# Redesigning a nanobody against a Pseudoxanthomonas helix-turn-helix protein

The target, a helix-turn-helix protein or domain from Pseudoxanthomonas: MKATMAIRIRRARVGASLTQTQLADQLDVHRSAVPQWEREPGGTHPSVGHLSQIAVATKVAFEWLATGRGAEHAPAQPAHDARVYAANELEAGCLDALRRVPARKQTVICKLLDELTRKR

The starting binder, a nanobody of 124 residues: DVQLVESGGGLVQPGGSLRLSCAYSGSISSILIVDWYRQAPGKERELVAGIEFGASPPADSTNYADSVKGRFTISRDSAKNTVYLQMNSLKPEDTAVYYCNAFVYVRGRSYEYWGQGTQVTVSS

Predicted complex (target, then binder):
């Protein structure tokens, strides 16, 4: 069964470990907007601009979020750059866990890792 | 993998009550959402109620289709690995096969699991 946009929005948000209020805050919209976008049936659809912001905030592919076609977790942002990919299962697991952490906490974790590597 | 088994369906008179159970097993620590869907003959499957798992049941977040708000309650018992759908004030329009659905997120990938369904019939 193909999930509706409302269901895809909710799944993207929960997969990114965000509450409805936290997502609304990140998008600078009223906290009531996200519940309306996730309402099934009878909700409202986000604008194309807000849908793009949701995709960025939740790190899902815009096409999947908007239409249900394609992969849910295609790299939507910096993963398309020339950045290094995981070399083994341990690194892949760490990257997966890191991607679930809110962006502000990711920065703290990376700074800690930088400090650990500097002393070598 | 996650396995889901629904139970508690049956025949009930209008105005009656039923409690559906969705027992989940397997890799259950990765479950983020459990939803109840229903499908009446000739209709598309529709979301009825959902529960987003918090750290523990008090931190769970629930949602409901407008057609069932005030009549249905979704909850879980983490000790029994079971999500419940308490259905009160049942109407003939609630007649459908009810399905449990789990949304699981592991290592940057999402997975979806379905139970086989349980029939609810609200007799005329």
């Amino acid at each position: 069964m193909k999930a509706t946009m409302a269901i895809r929005i909710r799944r993207a948000r929960v997969g990114a470990s965000l509450t409805q209020t936290q997502l609304a805050d990140q998008l600078d919209v009223h906290r009531s907007a996200v519940p309306q976008w996730e309402r099934e049936p009878g909700g409202t659809h986000p604008s194309v601009g807000h849908l793009s912001q949701i995709a960025v905030a939740t790190k899902v592919a815009f096409e999947w979020l908007a239409t249900g076609r394609g992969a849910e977790h295609a790299p939507a942002q910096p993963a398309h750059d020339a950045r290094v990919y995981a070399a083994n299962e341990l690194e892949a697991g760490c990257l997966d866990a890191l991607r679930r952490v809110p962006a502000r906490k990711q920065t703290v974790i990376c700074k800690l890792l930088d400090e650990l590597t500097r002393k070598r | 993998d996650v396995q889901l088994v629904e139970s508690g369906g049956g025949l009930v008179q209008p105005g009656g009550s039923l409690r559906l159970s969705c027992a989940y097993s397997g890799s259950i620590s990765s479950i983020l959402i459990v939803d109840w869907y229903r499908q009446a003959p000739g209709k598309e499957r529709e979301l009825v109620a959902g529960i987003e798992f918090g750290a523990s049941p008090p931190a769970d977040s629930t949602n409901y289709a407008d057609s069932v708000k005030g009549r249905f309650t979704i909850s879980r018992d983490s000790a029994k690995n079971t999500v419940y759908l308490q259905m009160n004030s049942l109407k003939p329009e609630d007649t459908a096969v009810y399905y449990c659905n789990a949304f699981v997120y592991v290592r940057g990938r999402s997975y979806e699991y379905w139970g086989q369904g349980t029939q609810v019939t609200v007799s005329s």

The site combines a helical stretch of the target (I7, R10, R11, R13, V14, G15) with loop residues M1, R39, E40, E72 and H73. Numbering runs sequentially along each chain and follows no antibody scheme. All structures and binding outcomes here are computed, not measured.

Each variant is built on the best design so far, called the reference, and compared with it. Substitutions are always in the nanobody, whose binding loops are CDR1, CDR2 and CDR3.

## L32F, F103W, Y105R and G108Q

In CDR1, L32 rests on target V14. In CDR3, F103 lies against target R11, while Y105 meets target H73 and G108 grazes it.

Q: Is this variant predicted to bind better than the reference?

A: No, predicted binding declines. The model cannot place it reliably, so there are no new contacts to show which substitution is responsible.

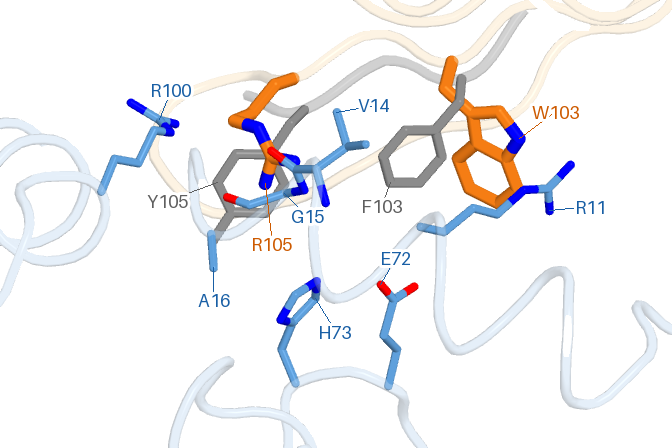
Y105R and F103W overlaid on the reference pose near target R11, V14, G15 and H73, with old side chains gray, new ones orange and target residues blue. Throughout, dashed lines are the polar contacts of just the one model drawn; a bond that most other predictions lack is treated as absent in the text.

## E52Y and F103W

E52 in CDR2 forms a salt bridge with target R13 and touches V14, close to the target's similarly charged E38. F103 contacts target R11.

Q: Is the variant expected to be a stronger binder or a weaker one?

A: A weaker one, with an uncertain binding position. Tyrosine removes the charge that pairs with target R13, a plausible cost, though the two substitutions are not separated.

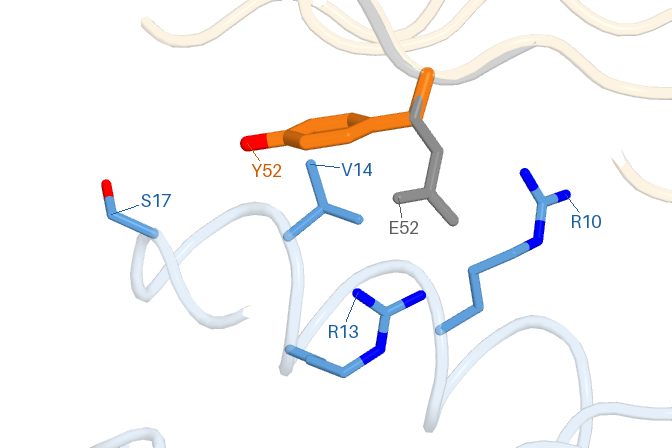
E52Y overlaid on the reference pose beside target R10, R13 and V14.

## L32S, Y105H, R107K and S110I

L32 and Y105 contact target V14 and H73, respectively. Further along CDR3, R107 has no lasting partner and S110 hydrogen bonds to target E72.

Q: Gain, loss or no change?

A: A predicted loss, without a dependable complex. Isoleucine lacks serine's hydroxyl, so losing the bond to target E72 may contribute.

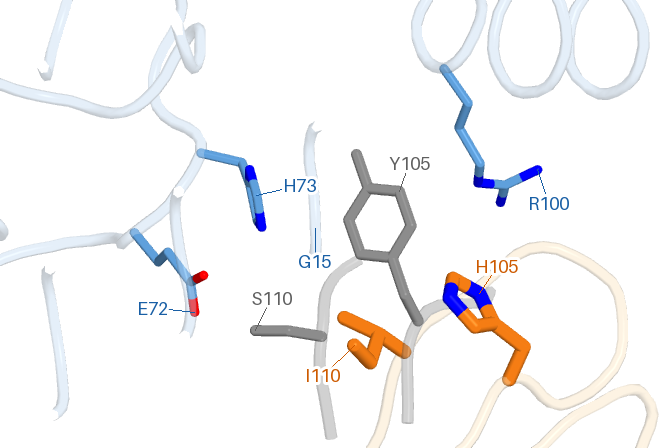
S110I and Y105H overlaid on the reference pose near target G15, E72 and H73.

## E52M and R107E

E52 pairs with target R13, whereas R107 makes no consistent contact.

Q: What is the net effect on binding?

A: A net loss in the prediction, which settles on no clear arrangement. Methionine keeps a long side chain but cannot form a salt bridge, hinting that charge matters at position 52.

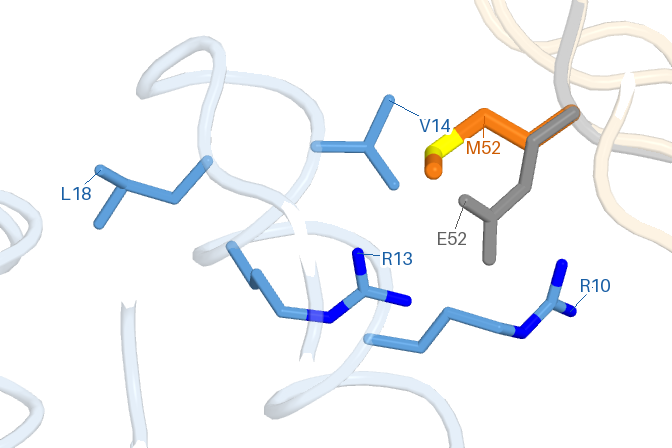
E52M overlaid on the reference pose beside target R10, R13 and V14.

## F103L and G108Q

These CDR3 substitutions replace the ring against target R11 and the glycine that brushes target H73.

Q: Does modelled binding improve?

A: No, it declines, and the placement is unreliable. Leucine may cover arginine less well than a flat ring does, or the loop may tolerate glutamine poorly.

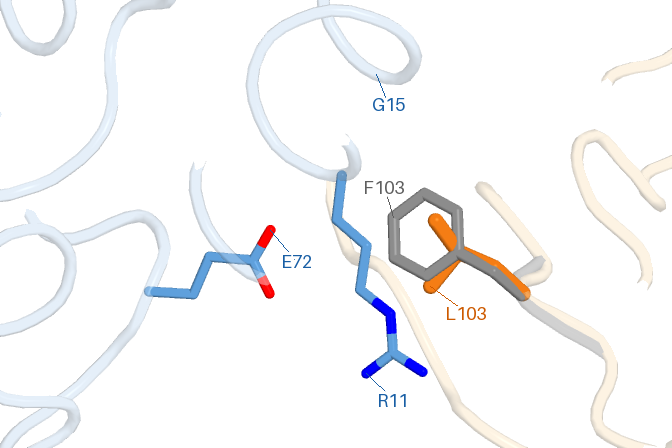
F103L overlaid on the reference pose near target R11, G15 and E72.

## D35Y and V106L

D35 in CDR1 makes a salt bridge with target R10. V106 in CDR3 has no regular contact.

Q: Stronger or weaker than the reference?

A: Weaker, by prediction, with no trustworthy structure to inspect. Trading a small acid for a bulky neutral ring beside an arginine is the likelier cause.

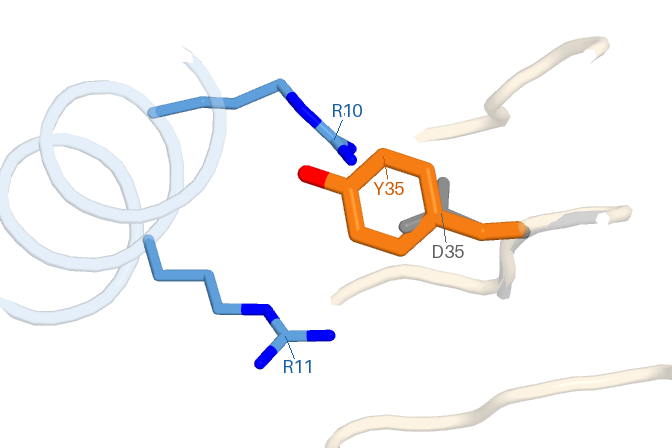
D35Y overlaid on the reference pose beside target R10 and R11.

## G108S and R109Y

G108 and R109, neighbors in CDR3, both only skim target H73.

Q: Gain, loss or no change from this pair?

A: A computed loss. The binding position is unresolved, and the faint original contacts do not explain the result.

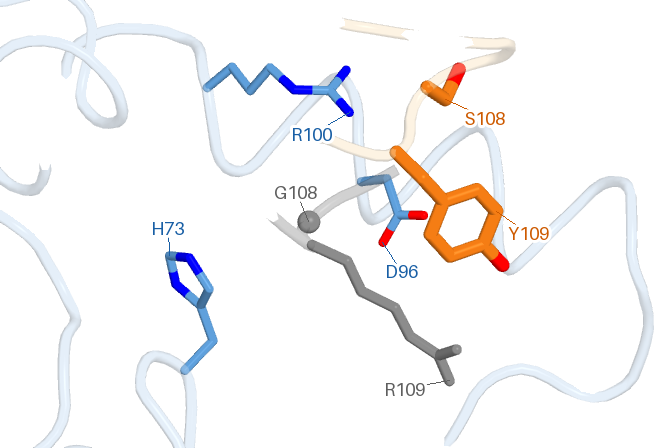
R109Y and G108S overlaid on the reference pose near target H73, D96 and R100.

## L32K, P58S, F103W and Y105L

L32, F103 and Y105 sit against target V14, R11 and H73, respectively. P58 in CDR2 has no stable contact.

Q: What is the net effect of these substitutions?

A: A net gain in predicted binding, and all four enter the reference. The nanobody shifts, with W103 spanning target R11, V14 and G15, and L105 also meeting G15. K32 still touches target V14, and S58 remains without a partner.

Tryptophan's broad ring plausibly suits the helix surface left open by a glycine. Yet F103W also appears in two earlier losses, so any benefit seems to depend on the accompanying substitutions.

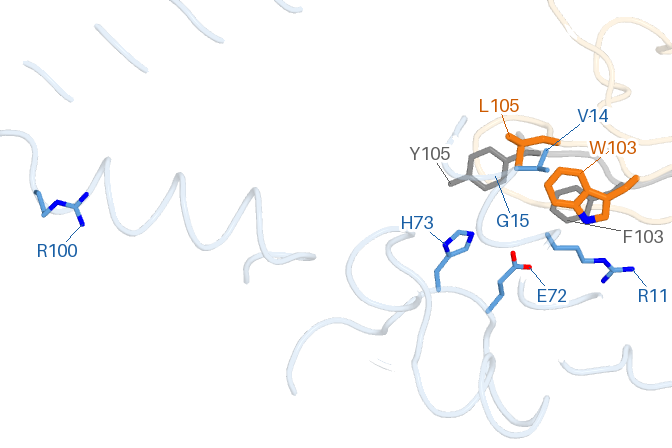
F103W and Y105L near target R11, V14, G15 and H73.

## G50P and G108S

G50 in CDR2 grazes target R10. In the new reference, the backbone of G108 hydrogen bonds to target H73.

Q: Does this version bind better in the model?

A: Yes, predicted binding improves greatly, and both substitutions carry forward. The nanobody shifts again. P50 rests against target R10, whose salt bridge passes from binder D35 to binder E52, while S108 only brushes target H73.

Proline's added contact could help, as could stiffening the backbone by replacing two glycines. Neither substitution can be credited alone.

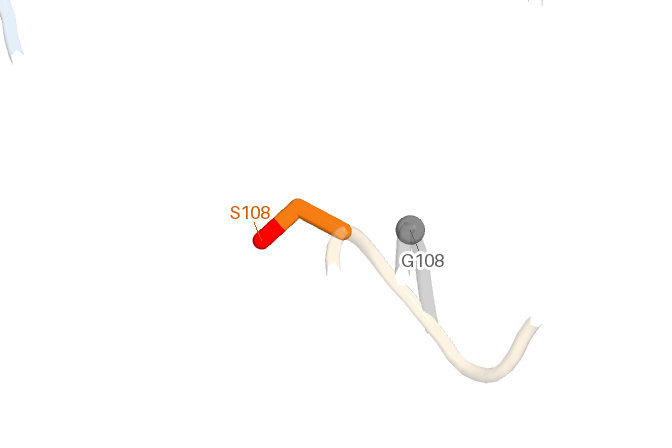
G108S, with no target residue near enough to be drawn.

## P50G, S56P, W103F and S110G

P50 contacts target R10, W103 covers target R11 and G15, and S110 hydrogen bonds to target E72. S56 in CDR2 has no steady partner.

Q: A stronger binder or a weaker one?

A: A far weaker one, as modelled. F103 keeps target R11 but loses G15, G110 merely skims target E72 and H73, and G50 hardly reaches target R10. That arginine switches from binder E52 back to D35, and K32 regains target V14. Reduced helix coverage and the missing hydrogen bond probably contribute.

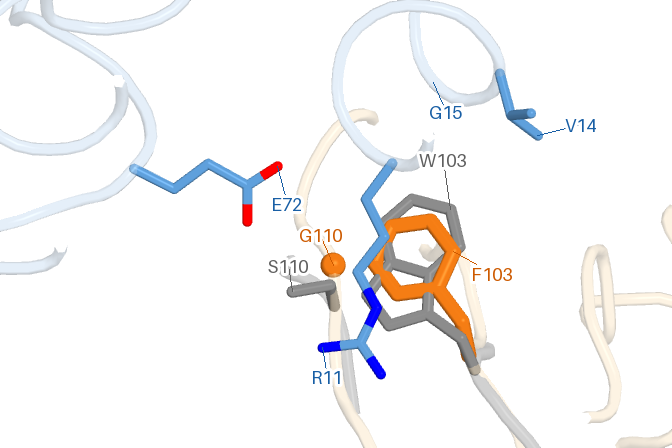
W103F and S110G near target R11, V14, G15 and E72.

## D35F, P50K, E52M and L105A

D35 now only grazes target R11. P50 touches target R10, E52 bridges target R10 and R13, and L105 lies on target G15.

Q: Gain, loss or no change here?

A: A large predicted loss, with no reliable complex. Removing two acids and adding a lysine likely makes this surface a poor match for the target's arginines.

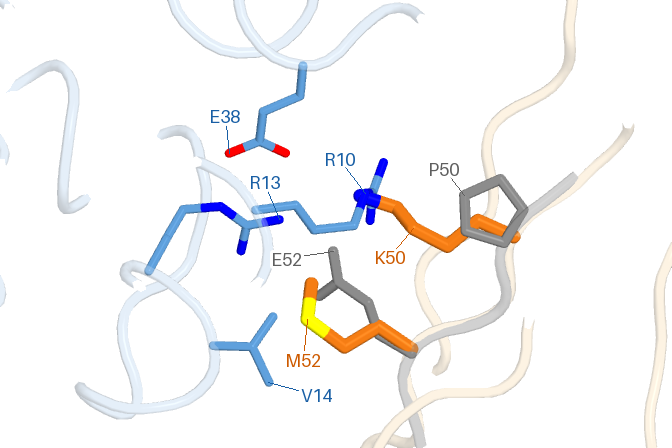
E52M and P50K overlaid on the reference pose near target R10, R13, V14 and E38.

## I33L and N101D

I33 in CDR1 nestles against target R10, R11 and V14. N101 in CDR3 lightly touches target R11.

Q: What is the net effect on predicted binding?

A: A net loss. D101 gains a salt bridge with target R11, but L33 keeps only target V14. Target R10 trades binder E52 for D35, and S108 settles against target H73. Isoleucine's branching may fit this spot better than leucine's, and an added salt bridge evidently guarantees no gain.

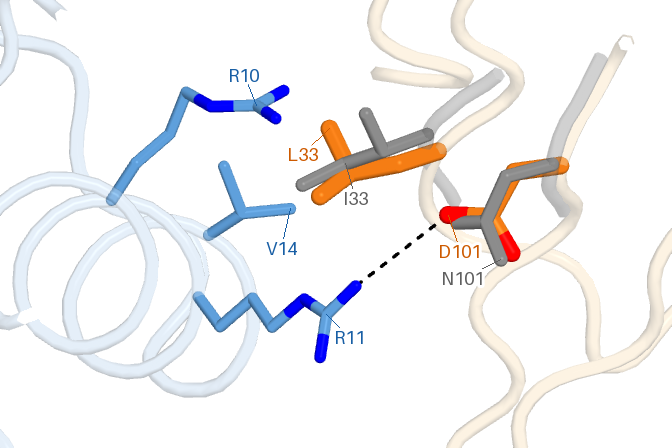
I33L and N101D beside target R10, R11 and V14.

## P50G and E52D

P50 leans on target R10. E52 pairs with target R10 and R13 and touches V14, but sits near the target's negative E38.

Q: Is binding expected to improve over the reference?

A: Yes, predicted binding improves, and this becomes the reference. In a shifted pose, D52 keeps both salt bridges and the V14 contact, and is no longer close to target E38. G50 barely reaches target R10, but D35 pairs with that arginine again.

The shorter acid may preserve attraction while easing repulsion, though its effect is not isolated. Proline at position 50 appears dispensable alongside D52.

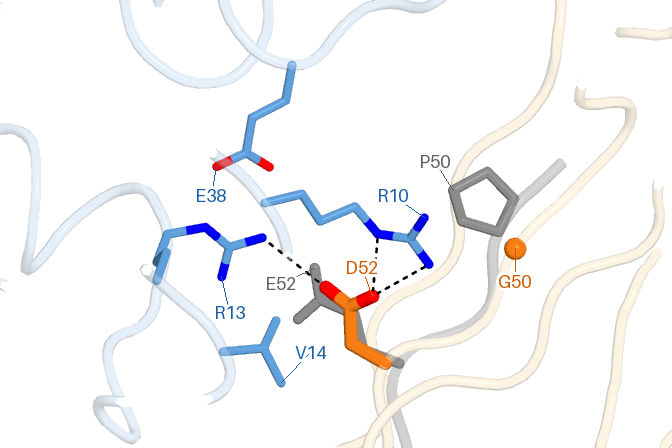
E52D and P50G near target R10, R13, V14 and E38.

## G50E and E112Q

G50 sits at the edge of target R10, and E112 in CDR3 forms a salt bridge with target R11.

Q: Does the prediction give a stronger binder or a weaker one?

A: A much weaker one, which the model cannot position with confidence. Glutamine gives up the charge facing target R11, and glutamate at 50 may crowd the binder's D35 and D52.

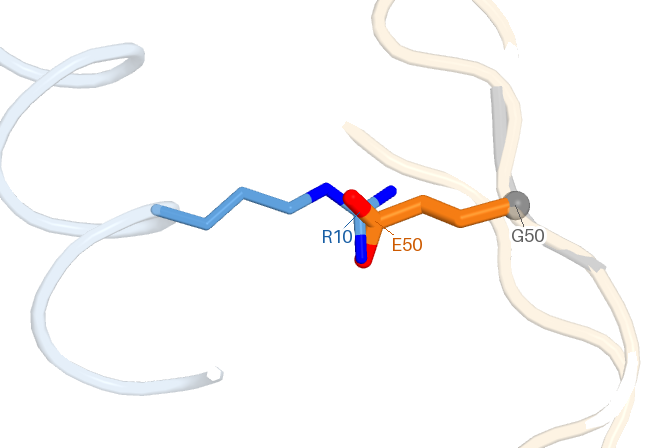
G50E overlaid on the reference pose beside target R10.

## I33V, D52N, S108G and S110E

I33 contacts target R10, R11 and V14, and D52 bridges target R10 and R13. S108 rests on target H73 with a backbone hydrogen bond, while S110 bonds to target E72.

Q: Gain, loss or no change from these substitutions?

A: A large computed loss, leaving no clear binding arrangement. Asparagine removes the charge between two arginines, and E110 may repel target E72. Both are reasonable suspects, but the other substitutions may also matter.

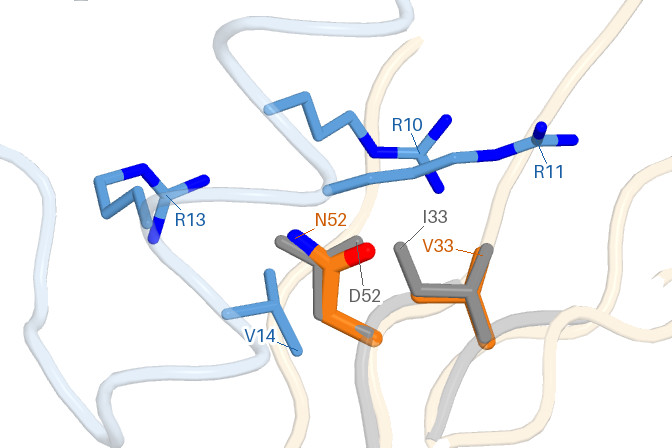
I33V and D52N overlaid on the reference pose near target R10, R11, R13 and V14.

## The best design

The best design is the P50G and E52D variant: DVQLVESGGGLVQPGGSLRLSCAYSGSISSIKIVDWYRQAPGKERELVAGIDFGASPSADSTNYADSVKGRFTISRDSAKNTVYLQMNSLKPEDTAVYYCNAWVLVRSRSYEYWGQGTQVTVSS

Relative to the start, it carries L32K, E52D, P58S, F103W, Y105L and G108S, with position 50 back to glycine. It is predicted to bind far better than the starting nanobody, and its interface is modelled with confidence.

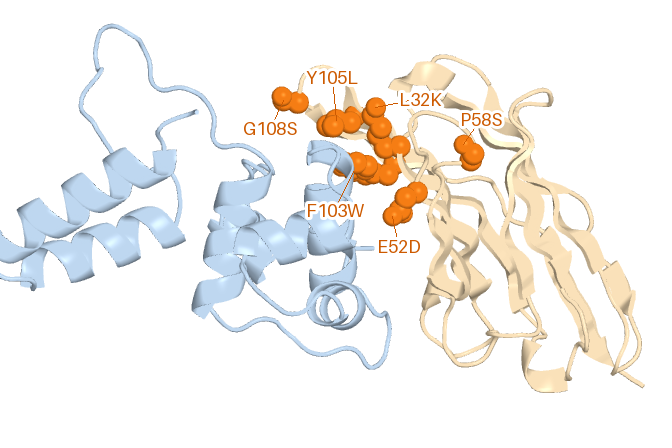
The final complex, with the target pale blue, the binder pale orange and side chains that differ from the start as orange spheres.

## What this target wants from a binder

The predictions favor acids facing the target's arginines: D35 for R10, D52 for R10 and R13, E112 for R11, and framework D66 for R39. At position 52, aspartate seems to suit a space bordered by the target's own E38.

They also favor close nonpolar contact along the helix, with I33 on target R10, R11 and V14, a broad W103 over target R11 and G15, and L105 beside it. Small polar S108 and S110 meet target H73 and E72. In the framework, R45 and W114 touch target M1 and L47 touches target E40, though no variant tests these positions.

The predictions disfavor variants that neutralize the acids at 35, 52 or 112, put a long charged residue at 50, reshape I33, shrink the ring at 103 or replace S110. Because every variant combines substitutions, these preferences are inferences from combinations rather than rules for single positions.